Target, the HicB-like antitoxin of toxin-antitoxin system domain-containing protein from Companilactobacillus: MKAVYPIIMRNCKRNYYPYFIDIPDFDISLHAEDPYSGMQAARHRIVDEIDMLAENGKNIPRSNYIIPTSYQADIITLVDVDTNEFYNEKFEHENERHLSYN

Starting minibinder: PSLLEKEAKEFLEENKDKVSKETREEFLKKLEEILKENPDLAKLKNPKGLIISLSRKTDGDNRTYRLIIKLPDGRQIVITITVPKNQ

The predicted pose of the binder on its target:
């Protein structure tokens, strides 16, 4: 599956992980060290979310090409994702030990 | 508090518009319990390479929050909390 989504980055001016990133189509937020690593983390997180939505029979948001203009943000950009592009990386990650609590 | 607890607390505070104070405190309590079972994680001193994310999903009358902490060594901490929709 190939899709495009906007992400919204703002600098929170912290010593560590100063970028706060919103992915509004998925209602996901994350922190990042810099814009490059933030875009990479957002792409991987979106792919993981799409796969989880598909596995649970939930609706996957359609591509959204609209750049929101009303946000207080340092960077607003589009990211492209391909759920097949990250298959090998996801497979290696899933073989690692997980710590969880529920 | 450990590095992971400090970073998670700051991240959850940035999400205060989405996540109630009670739910943020419950996340931190569950993280504390995980760190008690994993003392090497409680001793982590290098903040570099952490990726912390939060998702929110509304499903009927409930909201489900999922906090994911990806560690630089490839391990993940995953905490899921479900609350009533208006909490």

Every effect described here rests on a prediction of how well the two chains fit together, so structures and outcomes alike are computed, not measured.

## Variant 1: I52V and L54I

Ile52 and Leu54, in the binder's first strand, form backbone hydrogen bonds with target His31 and Ser29, respectively. The variant is expected to be a weaker binder, and the starting design remains the parent. Both backbone pairings survive, and Val52 even adds contacts with His31, so the contacts do not explain the decline.

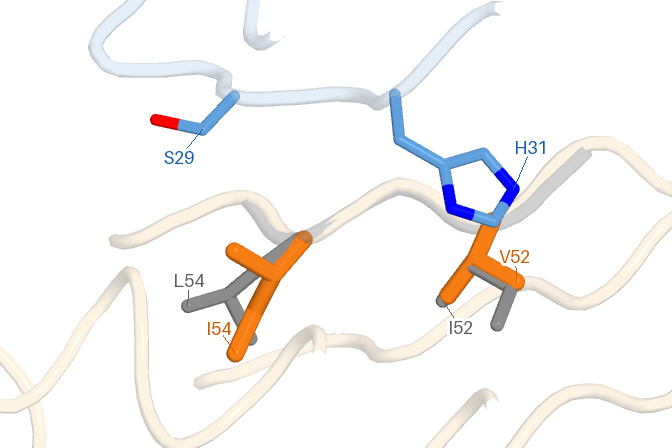
I52V and L54I beside target Ser29 and His31, with old side chains gray, new ones orange and target residues blue. Here and below, any dashes link polar atoms that lie close in one sampled model; the discussion ignores those that don't recur across predictions.

## Variant 2: D59S and K70Y

Binder Asp59, in the first strand, forms a salt bridge with target Lys58, while Lys70 in the second strand only grazes target Asp48. Predicted affinity falls, and neither mutation is kept. Tyr70 packs against target Arg45 and hydrogen-bonds to Asp48, but Ser59 makes no lasting contact. The new ring may not compensate for removing two charges that complement the target.

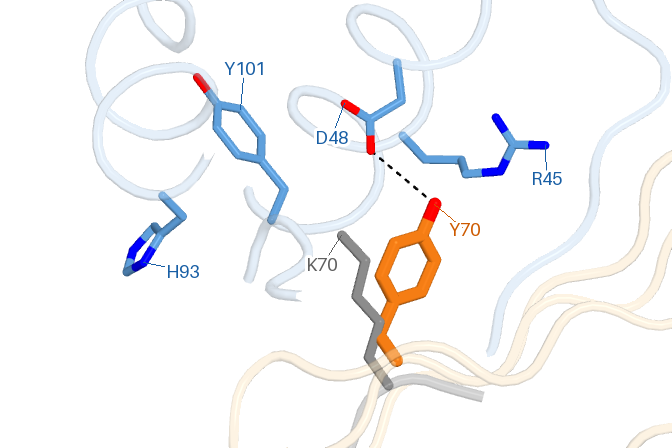
K70Y with target Arg45, Asp48, His93 and Tyr101.

## Variant 3: E7I and L41I

Glu7, in the binder's first helix, rests against target Tyr17, and Leu41 in the third helix just reaches target Leu99. The pair is predicted to improve binding and becomes the parent. Ile7 packs on both Tyr16 and Tyr17 of the target, binder Leu3 joins it at Tyr16, and Ile41 stays peripheral. A hydrocarbon side chain probably suits these aromatic rings better than a carboxylate does, though this variant alone cannot separate the mutations.

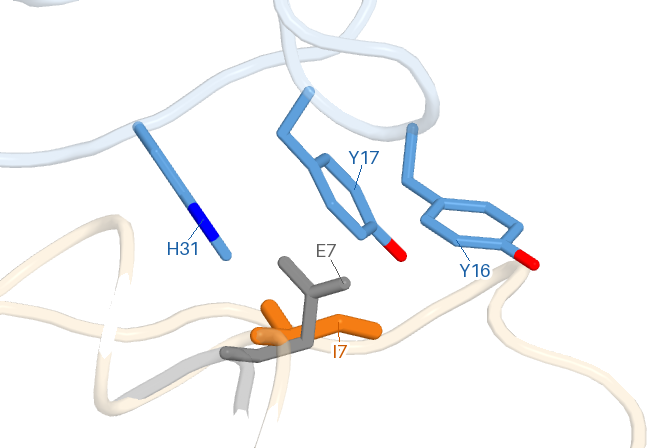
E7I with target Tyr16, Tyr17 and His31.

## Variant 4: N15D and R75Y

Binder Asn15, in the first helix, packs on target Phe20 and hydrogen-bonds to Ser29. Arg75, in the third strand, brushes target Glu96 and Arg97. Predicted affinity is essentially unchanged, so the parent stays. Asp15 preserves both contacts, as its similar shape would suggest, although it brings a negative charge near target Asp22. Tyr75 makes only a glancing contact with target Leu99.

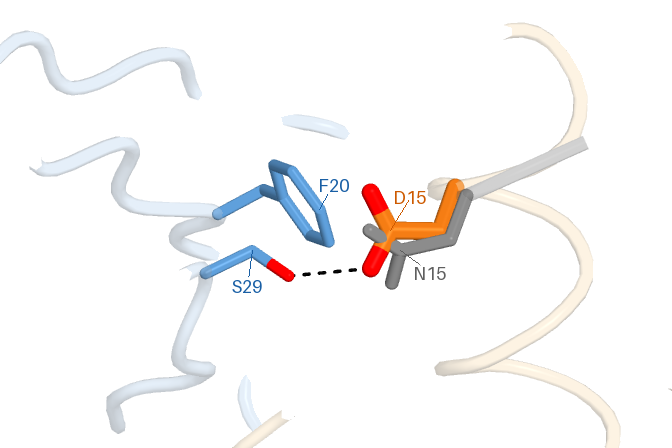
N15D with target Phe20 and Ser29.

## Variant 5: E14Y and N38H

Glu14, in the binder's first helix, forms salt bridges with target Arg10 and Arg14 and packs on Cys12, Arg14 and Phe20. Binder loop residue Asn38 lies at the fringe of target Leu99. This variant comes out behind in the prediction and is dropped. Tyr14 retains the packing but loses both salt bridges, while His38 remains marginal. A bulky neutral ring may fit poorly beside the two arginines.

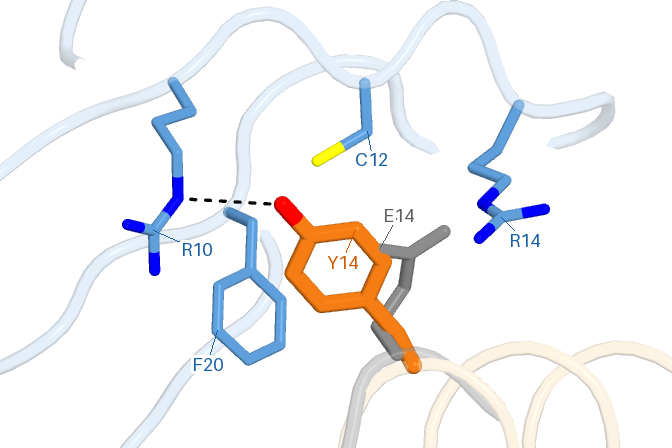
E14Y with target Arg10, Cys12, Arg14 and Phe20.

## Variant 6: I41L

This mutation restores the original leucine at binder position 41, where isoleucine makes only slight contact with target Leu99. The prediction comes out about level, and the parent keeps Ile41. Leu41 is just as peripheral. Because the reversal makes little difference, E7I probably accounts for the gain in variant 3.

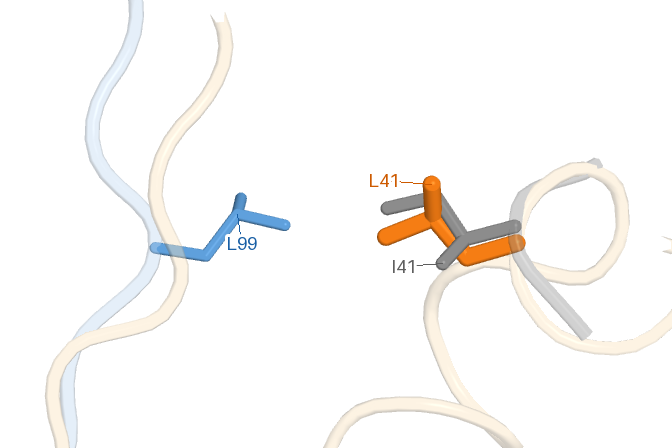
I41L beside target Leu99.

## Variant 7: E14D, R75K and V78T

Binder Glu14 bridges to target Arg10 and Arg14, and Arg75 skims target Glu96 and Arg97. Val78, in the third strand, pairs through its backbone with target Leu99 and Tyr101. Predicted affinity rises, and all three mutations pass into the new parent.

Asp14 gives up the Arg10 salt bridge but keeps the one to Arg14, still packs on Cys12 and Phe20, and adds a hydrogen bond to target His31. Lys75 packs on Arg97 despite their like charges, and binder Asp40 now forms a salt bridge with that arginine. Thr78 preserves the backbone pairing. The shorter acid may fit its site better, but the credit belongs to the set.

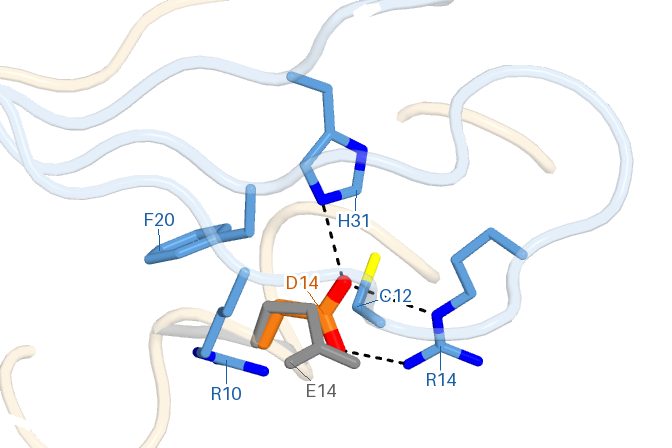
E14D with target Arg10, Cys12, Arg14, Phe20 and His31.

## Variant 8: D14S and D40N

Binder Asp14 contacts target Cys12, Arg14, Phe20 and His31, and Asp40 in the third helix pairs with target Arg97. The variant is expected to bind about as well as the parent, which is retained. Ser14 hydrogen-bonds to Arg14 and packs on Phe20, while Asn40 has no steady partner. Neither salt bridge seems essential, and small size and polarity may matter more than charge at position 14.

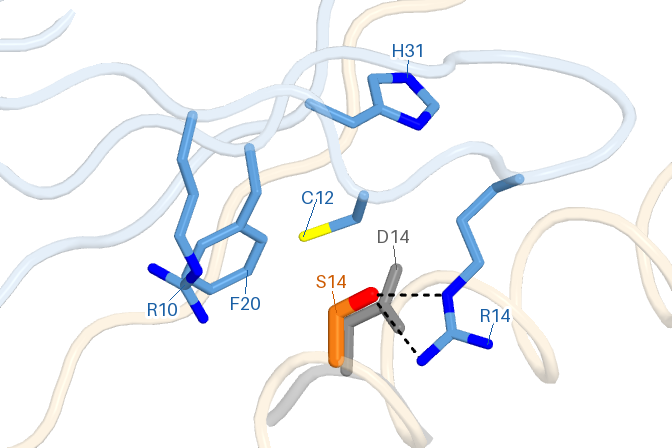
D14S with target Arg10, Cys12, Arg14, Phe20 and His31.

## Variant 9: F11V, P47F and I77A

Phe11, in the binder's first helix, packs across target Phe20, Ser29, Leu30 and His31. Binder loop residue Pro47 lies against target Tyr16 and makes a backbone hydrogen bond to Tyr17, while Ile77 in the third strand grazes target Leu99. Predicted affinity falls sharply, and the mutations are discarded.

Val11 reaches only His31, Phe47 shifts its packing from Tyr16 to Tyr17, and Ala77 remains marginal. Losing the broad cover of the Phe11 ring is a likely cause, although the other two mutations could contribute.

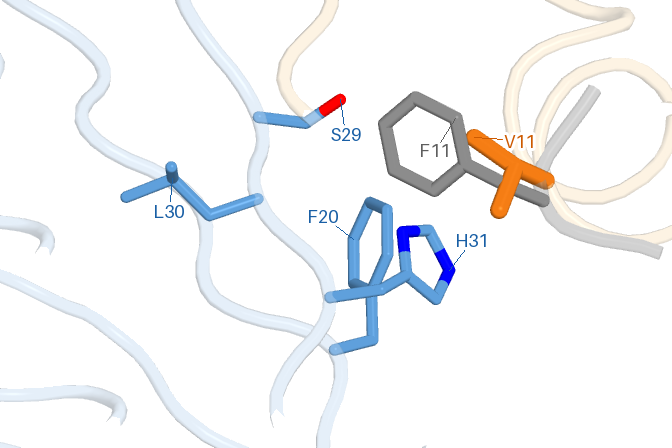
F11V with target Phe20, Ser29, Leu30 and His31.

## Variant 10: I34M

Ile34, in the binder's second helix, packs on target Tyr101. The mutation has no appreciable predicted effect and is not adopted. Met34 reaches target Leu99 as well as Tyr101. Either hydrophobic side chain appears adequate, and the extra reach brings no evident benefit.

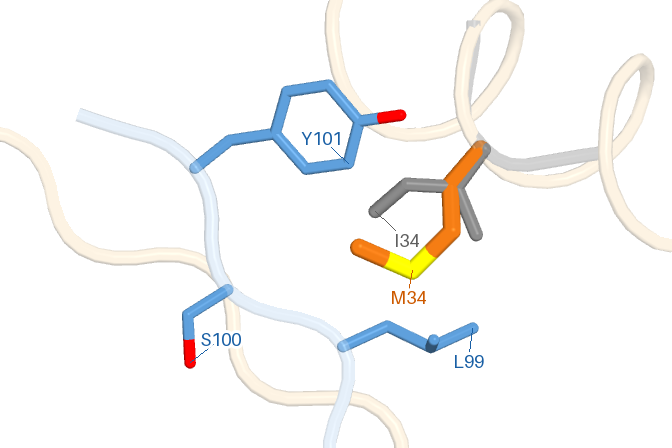
I34M with target Leu99, Ser100 and Tyr101.

## Variant 11: I52R

Binder Ile52 pairs backbone to backbone with target His31. With this single mutation, the design is expected to be a much weaker binder, and the parent stands. Arg52 packs on target Tyr17 and His31 and hydrogen-bonds to the latter, but the backbone pairing is gone. Binder Ile7 also loses its contact with Tyr17. The long, charged side chain probably disturbs both the strand and the neighboring aromatic patch.

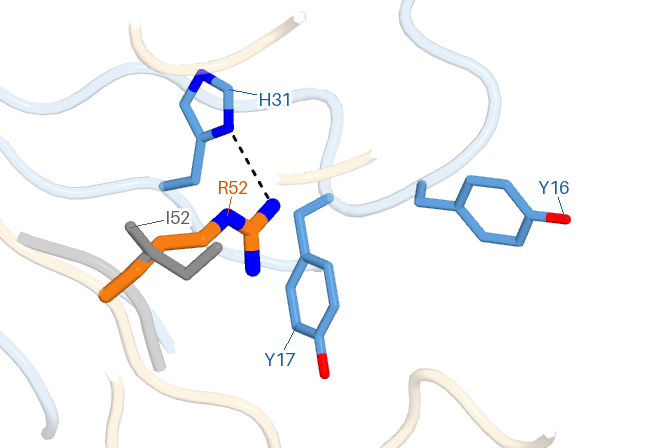
I52R with target Tyr16, Tyr17 and His31.

## Variant 12: G49S, Q76Y and I79D

In the binder's third strand, Gln76 pairs through its backbone with target Arg97 and Leu99 and packs on His98, while Ile79 brushes target Tyr101. Binder loop residue Gly49 lightly contacts target Tyr17. Together the mutations are predicted to impair binding, so none is kept.

Tyr76 loses the backbone bonds and only skims target Glu92, Ser100 and Tyr101. Asp79 has no steady contact, and Ser49 changes little. The third strand seems to have slipped from its partner, which the ring at 76 or the new charge at 79 could cause.

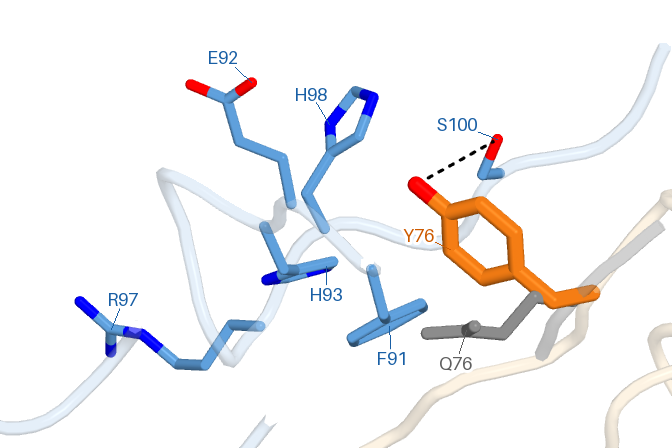
Q76Y with target Phe91, Glu92, His93, Arg97, His98 and Ser100.

## Variant 13: L3G, N15Q and K75R

In the binder's first helix, Leu3 packs on target Tyr16, and Asn15 contacts target Phe20 and Ser29. Binder Lys75 lies against target Arg97. The variant comes out far behind in the prediction and is set aside.

Gly3 makes no stable contact, Gln15 loses the hydrogen bond to Ser29, and Arg75 only grazes Glu96 and Arg97. Binder Phe11 also loses its packing on Phe20. Since an earlier parent accommodated Arg75, a loosened first helix is the more plausible explanation, especially as glycine tends to destabilize helices.

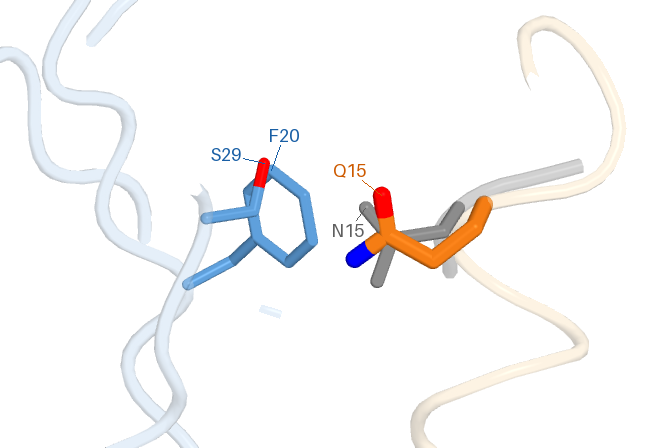
N15Q with target Phe20 and Ser29.

## Variant 14: D14L, G49F and I79V

Binder Asp14 makes a salt bridge to target Arg14 and a hydrogen bond to His31. Binder Gly49 and Ile79 sit at the edges of target Tyr17 and Tyr101, respectively. A weaker binder is predicted, leaving the parent in place.

Leu14 packs on target Cys12, Arg14 and Phe20 without either polar bond, and binder Glu13 loses its own salt bridge to Arg14. Phe49 and Val79 add no substantial contact. As with tyrosine, a larger, greasier residue at 14 may be unsuitable, though neither was tried alone.

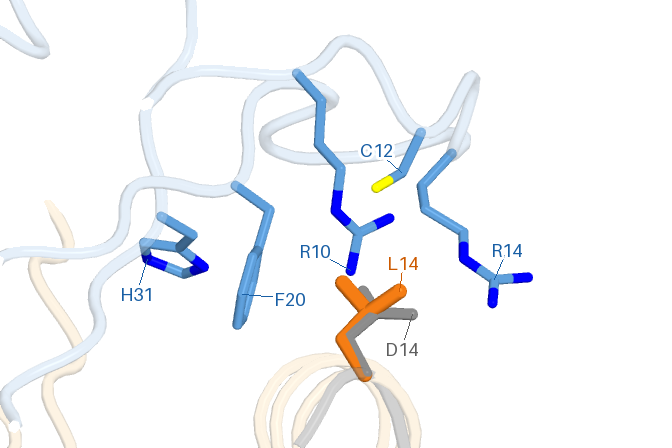
D14L with target Arg10, Cys12, Arg14, Phe20 and His31.

## Variant 15: I52Y

This mutation returns to binder Ile52 and its backbone pairing with target His31. Predicted affinity holds roughly steady, and isoleucine is retained. Tyr52 keeps the pairing and packs on His31, while binder Asp14 loses its hydrogen bond to that histidine. The site can evidently accommodate a large side chain, so arginine's problem was probably its charge or flexibility.

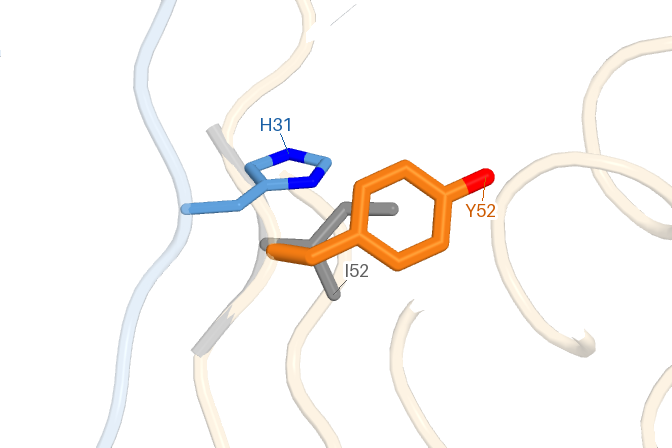
I52Y beside target His31.

## Variant 16: R56N and Q76D

Arg56, in the binder's first strand, engages target Asp27 through backbone pairing, packing and a salt bridge. Binder Gln76 lies along target Arg97, His98 and Leu99. In the prediction this variant falls behind, and it is not carried forward.

Asn56 keeps only the backbone bond, and binder Lys18 also loses its salt bridge to Asp27. Asp76 gains a hydrogen bond to His98 but loses the pairing with Arg97. Leaving Asp27 without its positive partners and shortening the strand pairing could both contribute.

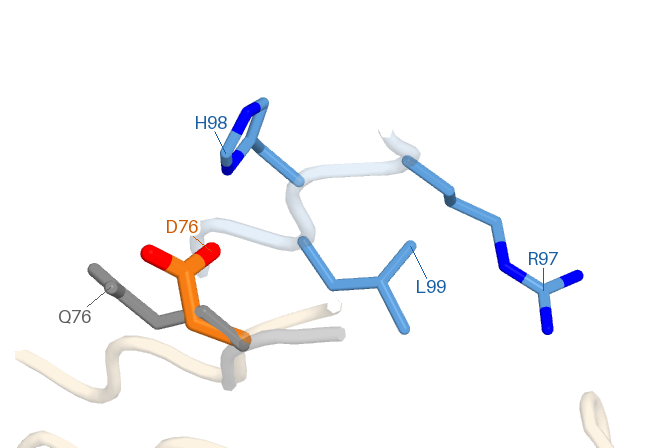
Q76D with target Arg97, His98 and Leu99.

## Variant 17: N38H, L54K and K75A

Binder Asn38 grazes target Arg97, Leu99 and Tyr101, Leu54 pairs through its backbone with target Ser29, and Lys75 packs on Arg97. The combination is predicted to impair binding severely and is abandoned. The binder can no longer be placed reliably on the target, so no new contacts can be assigned. A charge replacing leucine within the paired first strand might disrupt the fold or the interface, but this is conjecture.

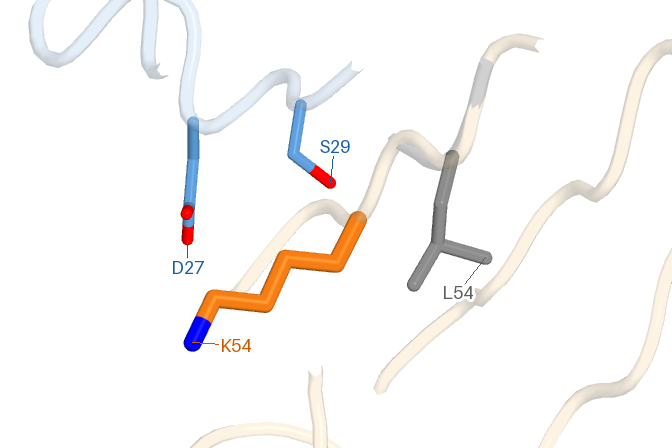
L54K with target Asp27 and Ser29, shown by laying the variant onto the parent's pose.

## Variant 18: I51L

Ile51, in the binder's first strand, packs on Ala41 in a target helix. The leucine variant is expected to be a stronger binder and becomes the parent. Leu51 itself only brushes target His31 and Ala41. Nearby, however, binder Gly49 and Leu50 gain backbone hydrogen bonds to target Tyr17 and His31, respectively, while binder Asp14 trades its His31 bond for a backbone bond to Arg10. Moving the side chain's branch point outward may let the adjoining loop settle against the target.

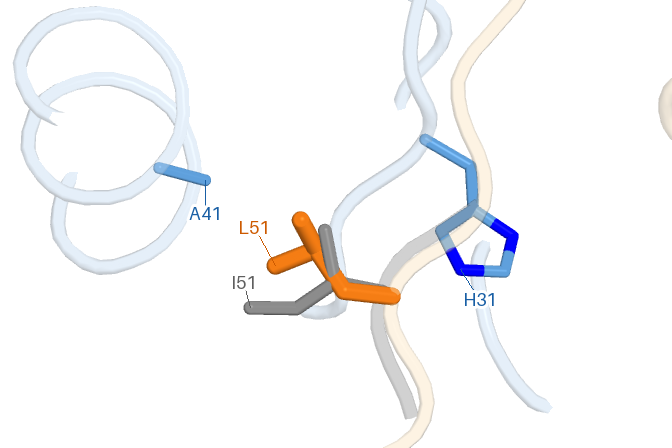
I51L with target His31 and Ala41.

## The final design

The best design overall is variant 18: PSLLEKIAKEFLEDNKDKVSKETREEFLKKLEEILKENPDIAKLKNPKGLLISLSRKTDGDNRTYRLIIKLPDGKQITITITVPKNQ

It carries E7I, E14D, L41I, I51L, R75K and V78T. Its interface is modelled with confidence, and it is expected to be a much stronger binder than the starting design.

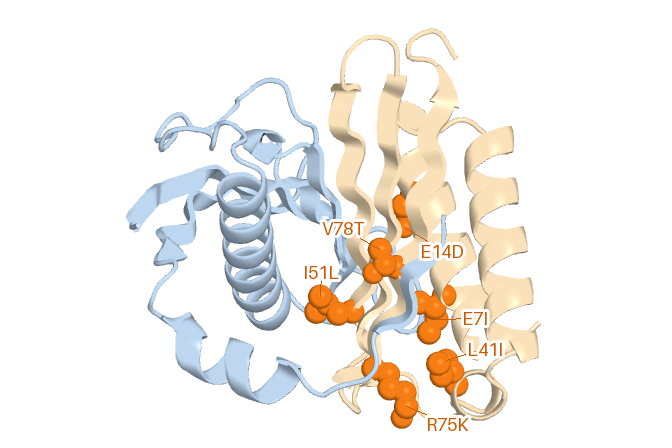
The final complex, with the target pale blue, the binder pale orange and side chains that differ from the start as orange spheres.

## What this target wants

The predictions favor a binder that pairs with two stretches of target backbone. Binder residues 52, 54 and 56 run along target His31, Ser29 and Asp27, while 76, 78 and 80 follow target Arg97, Leu99 and Tyr101. Leucine is preferred at 51, isoleucine or tyrosine serves at 52, and the best design retains Leu54 and Gln76. Binder Arg56 and Lys18 supply positive charge opposite target Asp27.

The binder's first helix provides much of the side-chain packing. Hydrophobic Leu3 and Ile7 cover target Tyr16 and Tyr17, and the Phe11 ring spans target Phe20 and Ser29 to His31. Position 14 appears to suit a small polar residue such as aspartate or serine, and position 15 an asparagine or aspartate that can hydrogen-bond to Ser29. Binder positions 34 and 41 each accept a similar hydrophobic substitute.

The clearest thing to avoid is arginine at 52. With less certainty, because they were tried in combinations, the predictions also disfavor shrinking Leu3 or Phe11, bulky hydrophobic residues at 14, lysine at 54, and replacing Gly49, Arg56 or Gln76. Added side-chain contacts often bring no predicted gain, and the favored designs keep both strand pairings and the aromatic packing intact.